# Fitting an antibody to the surface of RBM12

How can a binder grip a surface where aromatic rings lie among positive charges and polar amides? Covering the rings is generally favorable, but polar groups that lose their water need new partners. This is the problem posed by a site, made mostly of strands, on human RNA-binding protein 12 (RBM12). All structures and binding effects described here are computed, and none is measured.

Target sequence: FCVYLKGLPFEAENKHVIDFFKKLDIVEDSIYIAYGPNGKATGEGFVEFRNEADYKAALCRHKQYMGNRFIQVHPITK

Starting antibody Fv: VH: QVQLVQSGAEVKKPGASVKVSCKASGYTFTSYYMNWVRQAPRQGLEWMGMINPSEGDTRLNQKFKDRVTMTRDTSTSTVYMELSSLRSEDTAVYYCARSYWDTGSYYFDYWGQGTLVTVSS VL: DIVMTQTPLSLSVTPGQPASISCRSSQSLVYTDGNTYFYWYLHKPGQPPQLLIYEVSNRFSGVPDRFSGSGSGTDFTLKISRVEAEDVGVYYCMQSIELPYTFGGGTKVEIK

Computed backbone of the complex, before any changes:
């Protein structure tokens, strides 16, 4: 149960992803944030959820804010 | 037929509070952010903040952070904006406006009719 | 906060003539999804503001095709090919790429 993240702030870290999905049972070791050559987030990432209910709730957080910018949450199929 | 209907005009004294309502109809109330935008006489538009009606959480313009409270009542599909410690420069027309979120955009597609708040001694 | 600067402050236009309004943002409005979070609104006297153009160049439902938007990054233009009496009002640009949402100072369009 994985989601793809777009629009992450340049200063995004795993703790910001954890906070954005608070109250949901995320697989913390699955958090991936893409970084560019300058060491800043490129705006992309993904994270896995332990169950379907929390995965569906995570999709409902699409376009909610991390800091002053909204982020996009998209489903991933395997 | 999205419709946003606001409460009527108000006259207040400095230091008082005002609470403006915005009743939504014609769409799923909890699926869209509701924003408040004001315009003082001979001034431009100013975004005050927004509320997510599903969870009730808010994002406020820092300019108003200590004076603005935004709430909602999902049973009546109504949002409220309360502005406290009113000053004469708070005299303005206050609009509610719905955010459209699809396709990666955040713009105000429907607006309420506006509520004039006059602050005078 | 992102500053939105509009020029001119006002236009007085002969009916049937073109008008052009510029807006410049203090930083890029292109988001990581490739979209540009820039909009035009018209505030007619006695009415609430209305959306004209979303995402730079897309006309909102019911907006006449004499309105066109263009631009990129930080520089944006609204053009009215033939100004009509019903186009009178104050035009505002807006950004929604980050909070707080900010508007330009407005451009008043009048018929002379």
């Amino acid at each position: 149960f994985c989601v793809y993240l777009k629009g992450l702030p340049f200063e995004a870290e795993n703790k910001h992803v954890i906070d954005f999905f608070k109250k949901l049972d995320i697989v913390e070791d699955s958090i991936y944030i893409a970084y560019g050559p300058n060491g800043k987030a490129t705006g992309e990432g993904f994270v896995e959820f332990r169950n379907e209910a929390d995965y569906k709730a995570a999709l409902c957080r699409h376009k909610q804010y991390m800091g002053n910018r909204f982020i996009q949450v998209h489903p991933i199929t395997k | 037929q999205v419709q946003l209907v606001q409460s009527g005009a108000e006259v207040k004294k400095p230091g008082a509070s005002v609470k403006v309502s915005c009743k939504a109809s014609g769409y799923t109330f909890t699926s869209y952010y509701m924003n408040w935008v004001r315009q003082a006489p001979r001034q431009g538009l100013e975004w005050m903040g927004m509320i997510n009606p599903s969870e009730g959480d808010t994002r406020l313009n820092q300019k108003f952070k200590d004076r603005v409270t935004m709430t909602r009542d999902t049973s009546t599909s109504t949002v409220y904006m309360e502005l406290s410690s009113l000053r004469s420069e708070d005299t303005a027309v206050y609009y509610c406006a719905r955010s459209y979120w699809d396709t990666g955009s955040y713009y105000f597609d429907y607006w309420g009719q506006g509520t004039l708040v006059t602050v005078s001694s | 906060d992102i500053v939105m600067t509009q020029t001119p402050l006002s236009l007085s236009v002969t009916p049937g003539q073109p008008a052009s309004i510029s807006c410049r943002s203090s930083q890029s409005l292109v988001y990581t999804d490739g979209n540009t979070y820039f909009y035009w609104y018209l505030h007619k006297p006695g009415q609430p503001p209305q959306l004209l153009i979303y995402e730079v160049s897309n006309r909102f439902s019911g907006v006449p095709d004499r309105f066109s938007g263009s631009g990129s990054g930080t520089d944006f233009t609204l053009k009215i090919s033939r100004v009509e009496a019903e186009d009178v009002g104050v035009y505002y640009c807006m950004q929604s790429i980050e909070l707080p949402y900010t508007f330009g100072g407005g451009t008043k369009v009048e018929i002379k």

Numbering runs sequentially along each chain and follows no antibody scheme. Each variant is compared with the parent sequence, meaning the best design so far. The starting antibody cannot be placed reliably on the target.

## 1. Heavy-chain positions 33, 52 and 104

Problem: What follows from heavy-chain Y33S, N52H and G104Q, one replacement in each heavy-chain binding loop (CDR)?

Solution: The variant ranks just as poorly as the parent sequence and is dropped. Neither settles into a dependable position, so there are no contacts to compare.

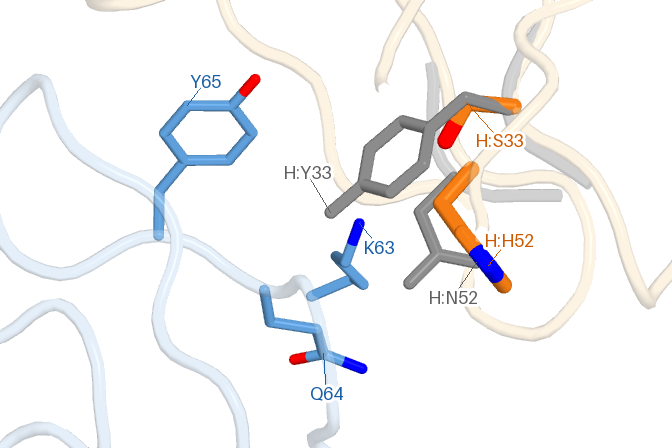
Heavy-chain Y33S and N52H are shown with target K63, Q64 and Y65, with old side chains gray, new ones orange and target residues blue. Each close-up shows one of several predicted models, with close polar atoms joined by dashes; a bond that most other predictions lack is treated as absent in the text.

## 2. Light-chain positions 30, 32 and 35

Problem: How does the design respond to light-chain V30L, T32Y and N35E, all in CDR-L1?

Solution: It ranks slightly higher, and all three replacements carry forward. An added negative charge could suit this basic site, but the placement remains too uncertain to support an explanation.

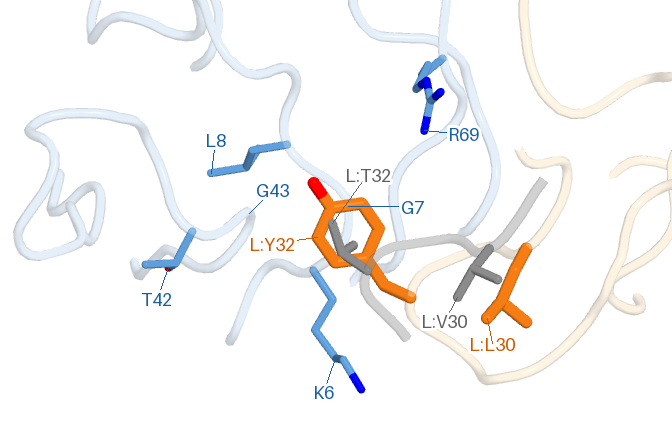
Light-chain T32Y and V30L appear with target K6, G7, L8, T42, G43 and R69.

## 3. Heavy-chain position 57, light-chain positions 27 and 32

Problem: What if heavy-chain D57E and light-chain Q27E accompany the reversal light-chain Y32T?

Solution: The combination is predicted to be neutral, so the parent sequence stays. Neither glutamate finds a lasting partner, and light-chain T32 only grazes target G7 and T42.

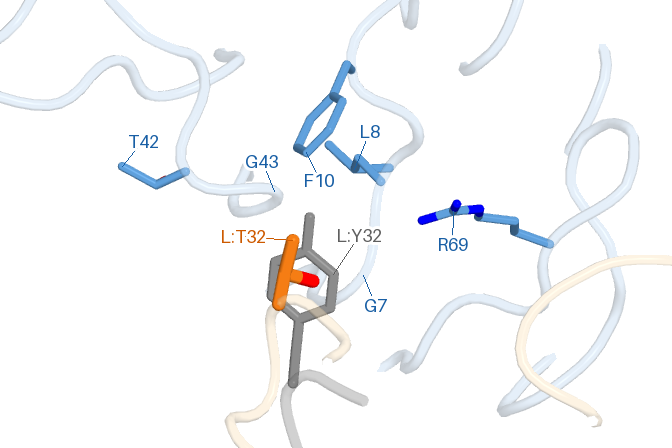
Light-chain Y32T is shown with target G7, L8, F10, T42, G43 and R69.

## 4. Heavy-chain position 100, light-chain position 32

Problem: How does light-chain Y32T fare alongside heavy-chain Y100G in CDR-H3?

Solution: The modelled interface improves, and both replacements are kept. The antibody now has a defined position, with light-chain T32 hydrogen-bonding to target Q72. Heavy-chain G100 makes no persistent contact, but removing a bulky ring may let CDR-H3 settle differently. Neither replacement is tested alone, so the credit belongs to the pair.

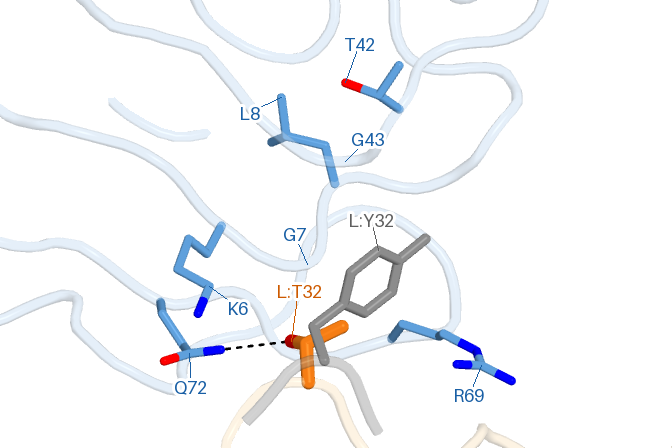
Light-chain Y32T appears with target K6, G7, L8, T42, G43, R69 and Q72.

## 5. Heavy-chain position 106, light-chain positions 31 and 37

Problem: What happens when tyrosines give way in heavy-chain Y106I and light-chain Y31T and Y37K?

Solution: The variant ranks far lower and is discarded. In the parent sequence, heavy-chain Y106 in CDR-H3 lies against target K63, Y65 and F70 and hydrogen-bonds to the K63 backbone. In CDR-L1, light-chain Y31 covers target G7, F70 and Q72 and bonds to the F70 backbone, while light-chain Y37 touches target F70 and bonds to K63.

After the replacements, no reliable placement remains. The likely cause is loss of the aromatic cluster around target F70, and the new lysine may also repel target K63.

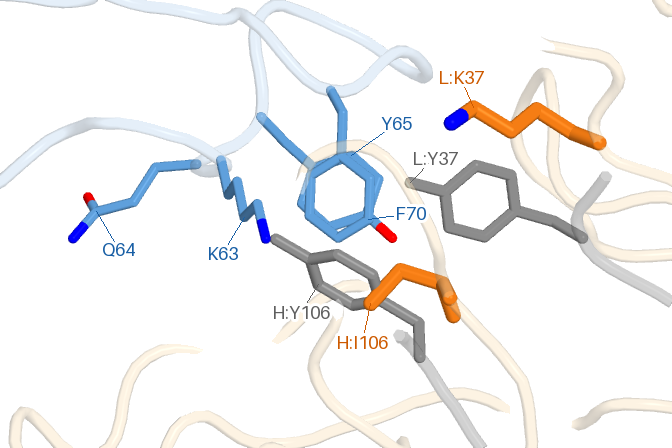
Heavy-chain Y106I and light-chain Y37K are shown with target K63, Q64, Y65 and F70.

## 6. Heavy-chain positions 59 and 106, light-chain position 37

Problem: What is the effect of the more hydrophobic side chains in heavy-chain R59L and Y106F and light-chain Y37F?

Solution: The modelled interface deteriorates, and the parent sequence stands. Packing survives at all three positions, but their hydrogen bonds vanish: from heavy-chain R59 in CDR-H2 to the backbone of target Y65 and G67, and from both tyrosines to target K63.

Contacts also shift elsewhere, and a new salt bridge between heavy-chain E55 and target K22 does not make up the difference. This suggests that the site rewards polar tips as well as hydrophobic bulk.

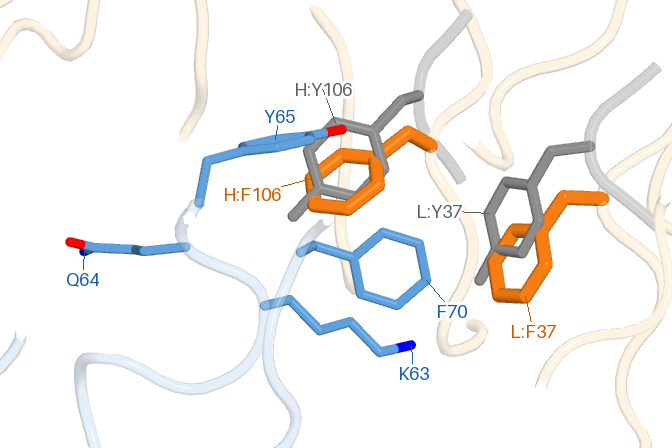
Heavy-chain Y106F and light-chain Y37F appear with target K63, Q64, Y65 and F70.

## 7. Heavy-chain position 57, light-chain position 27

Problem: What do heavy-chain D57E and light-chain Q27E do as a pair?

Solution: The ranking hardly moves, and the pair is set aside. Light-chain E27 turns a glancing contact with target R69 into a salt bridge, and the longer heavy-chain E57 just reaches target K22. Exposed charge pairs often gain little because water competes for them, which may apply here.

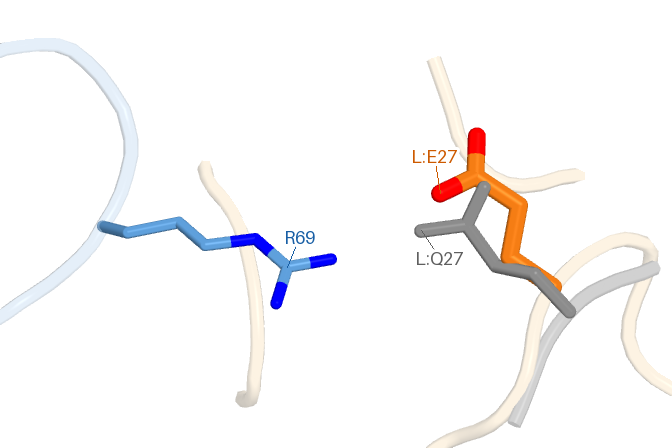
Light-chain Q27E is shown with target R69.

## 8. Heavy-chain positions 52, 57 and 103, light-chain position 27

Problem: What if heavy-chain N52Q and T103S join heavy-chain D57E and light-chain Q27E?

Solution: This set is predicted to be beneficial, and all four enter the parent sequence. Heavy-chain position 52 loses a faint contact with target Q64, while position 103 gains one with target K63. The glutamates merely brush target K22 and R69. Meanwhile, heavy-chain Y33 trades packing against target Y65 for a hydrogen bond to Q64.

Given variant 7, the gain probably requires N52Q, T103S or both, perhaps acting through loop shape.

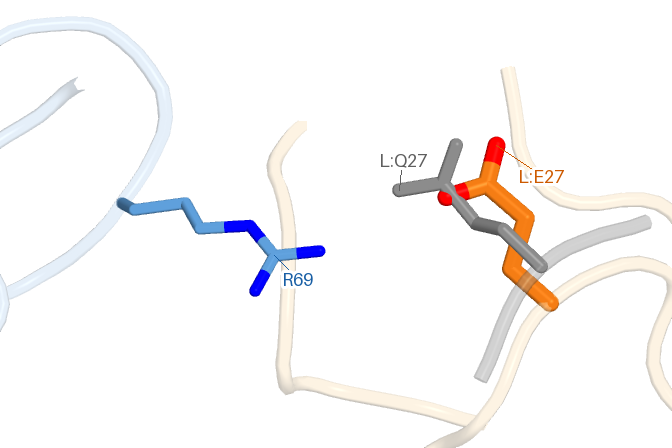
Light-chain Q27E appears beside target R69.

## 9. Heavy-chain positions 54, 103 and 105

Problem: How do heavy-chain S54D, S103T and S105Y affect the design?

Solution: It ranks about the same, and none is retained. Heavy-chain positions 54 and 105 have no lasting target contact before or after, and position 103 skims target K63 as either serine or threonine.

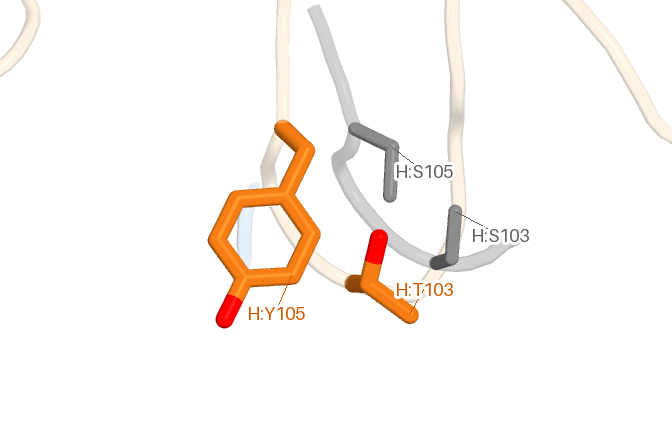
Heavy-chain S103T and S105Y are shown, with no target residue near enough to draw.

## 10. Heavy-chain position 105, light-chain position 56

Problem: What comes of heavy-chain S105E with light-chain V56G in CDR-L2?

Solution: The predicted effect is neutral, leaving the parent sequence unchanged. Neither position engages the target. Indirect changes may cancel: for example, heavy-chain S103 gains a hydrogen bond to target K63, while light-chain I97 and E98 lose their packing against target R69.

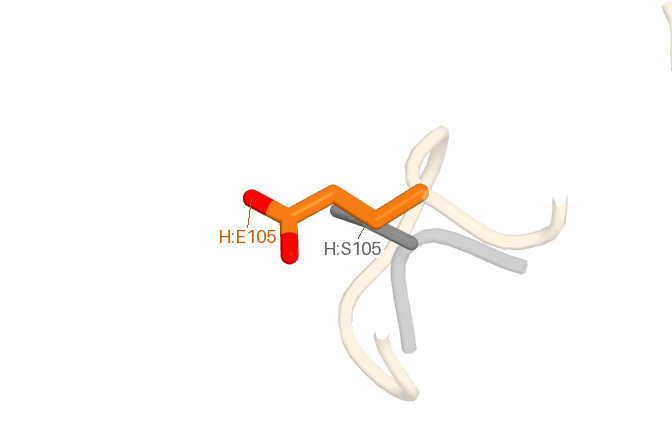
Heavy-chain S105E is shown, with no target residue within drawing range.

## 11. Heavy-chain positions 101 and 103

Problem: Where do heavy-chain W101Y and S103T, both in CDR-H3, leave the design?

Solution: It ranks higher, and both carry forward. Like the tryptophan, heavy-chain Y101 rests against target Q64 and hydrogen-bonds to it through its own backbone. Target K63 gains a hydrogen bond from the backbone of heavy-chain G104 and loses its salt bridge with light-chain D33.

Because S103T belongs to the neutral set in variant 9, the smaller ring is the likelier contributor, although its effect is not isolated.

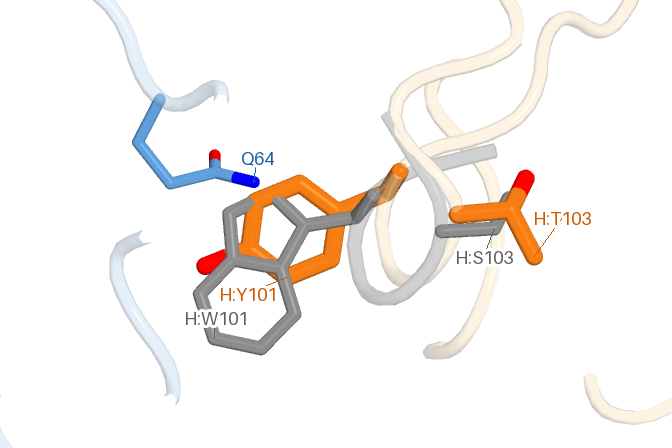
Heavy-chain W101Y and S103T appear with target Q64.

## 12. Heavy-chain positions 52 and 101

Problem: What results from heavy-chain Q52H together with the reversal heavy-chain Y101W?

Solution: The pair is predicted to be strongly deleterious and is rejected. Heavy-chain H52 lightly touches target Q64, which the glutamine does not. Heavy-chain W101 still lies against that residue but lacks the backbone hydrogen bond. Target K63 regains light-chain D33 while losing its bond to heavy-chain G104 and its packing with light-chain Y37. The two new rings may crowd the loops around target Q64.

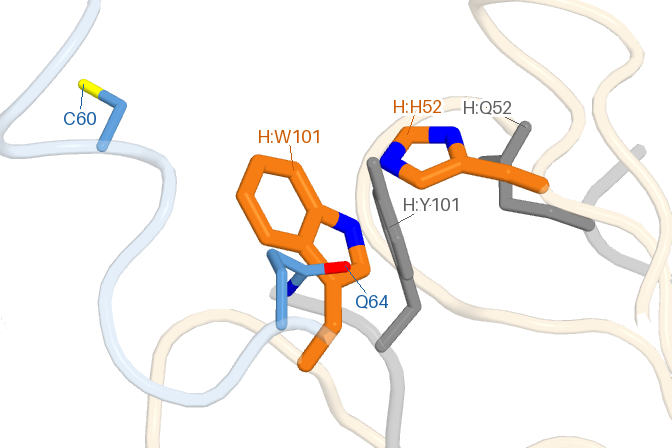
Heavy-chain Y101W and Q52H are shown with target C60 and Q64.

## 13. Light-chain positions 55 and 56

Problem: What do light-chain E55L and V56G in CDR-L2 bring?

Solution: The variant ranks about level with the parent sequence, which stays. Neither position holds a target contact. The bond between heavy-chain G104 and target K63 disappears, along with some packing, as the light-chain D33 salt bridge returns. That bond alone therefore seems not to decide the ranking.

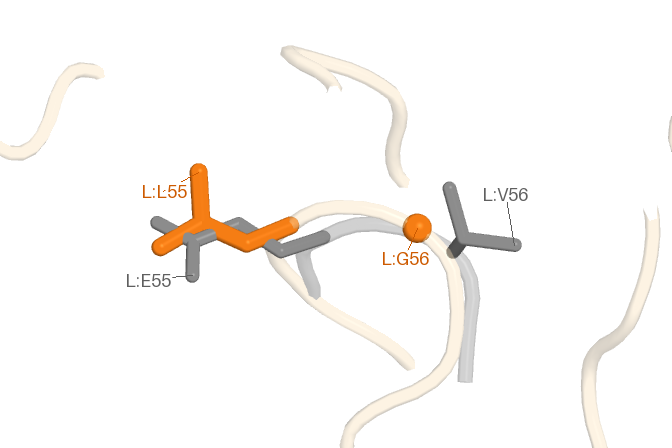
Light-chain E55L and V56G appear with no target residue close enough to draw.

## 14. Heavy-chain positions 101 and 105

Problem: How does heavy-chain Y101W behave when paired with heavy-chain S105T?

Solution: The modelled interface deteriorates slightly, so neither is kept. Heavy-chain W101 preserves the contacts with target Q64 and even adds a hydrogen bond, while position 105 remains unengaged. Target K63 again exchanges heavy-chain G104 for light-chain D33.

The contacts do not clearly explain the decline. Its small size suggests that the large drop in variant 12 involves heavy-chain H52, alone or with the tryptophan.

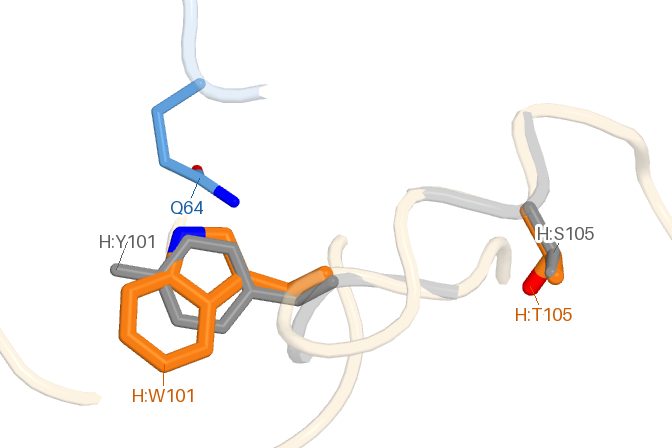
Heavy-chain Y101W and S105T are shown with target Q64.

## The resulting design

Variant 11 is the best overall. It ranks far above the start, with moderate confidence in its predicted interface. It carries heavy-chain N52Q, D57E, Y100G and W101Y and light-chain Q27E, V30L and N35E.

Final sequence: VH: QVQLVQSGAEVKKPGASVKVSCKASGYTFTSYYMNWVRQAPRQGLEWMGMIQPSEGETRLNQKFKDRVTMTRDTSTSTVYMELSSLRSEDTAVYYCARSGYDTGSYYFDYWGQGTLVTVSS VL: DIVMTQTPLSLSVTPGQPASISCRSSESLLYTDGETYFYWYLHKPGQPPQLLIYEVSNRFSGVPDRFSGSGSGTDFTLKISRVEAEDVGVYYCMQSIELPYTFGGGTKVEIK

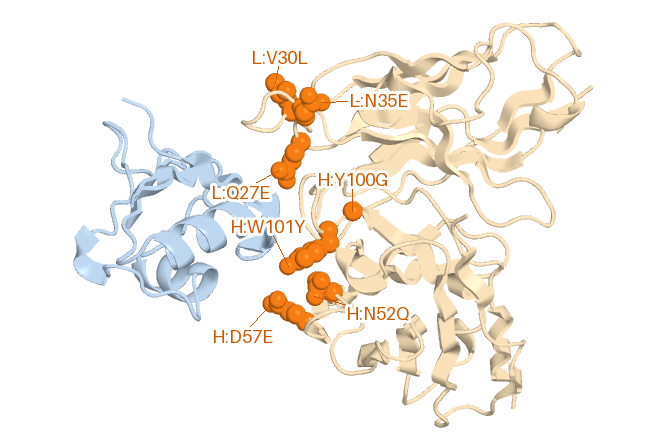
The whole final complex shows the target in pale blue, the binder in pale orange and side chains that differ from the start as orange spheres.

## What this target wants

The predictions favor side chains that both pack and hydrogen-bond. Tyrosines at heavy-chain 106 and light-chain 31 and 37 surround target F70 while bonding to target K63 or the F70 backbone. Heavy-chain R59 similarly covers target Y65 and bonds to the neighboring backbone. The evidence supports these residues as a group.

Several untested positions complete the modelled interface. Heavy-chain M50 and light-chain L99 give target Y65 hydrophobic cover, light-chain Y101 hydrogen-bonds to it, and light-chain I97 and E98 meet target R69 with packing and a salt bridge.

The higher-ranking combinations have glycine at heavy-chain 100, tyrosine at heavy-chain 101 against target Q64, and threonine at light-chain 32 beside target K6 and Q72. Peripheral acids alone, or replacements at heavy-chain 105 and in CDR-L2, bring no clear predicted gain. Above all, the predictions favor avoiding replacements that strip the central tyrosines and heavy-chain R59 of their rings or polar tips, or that pair heavy-chain H52 with W101.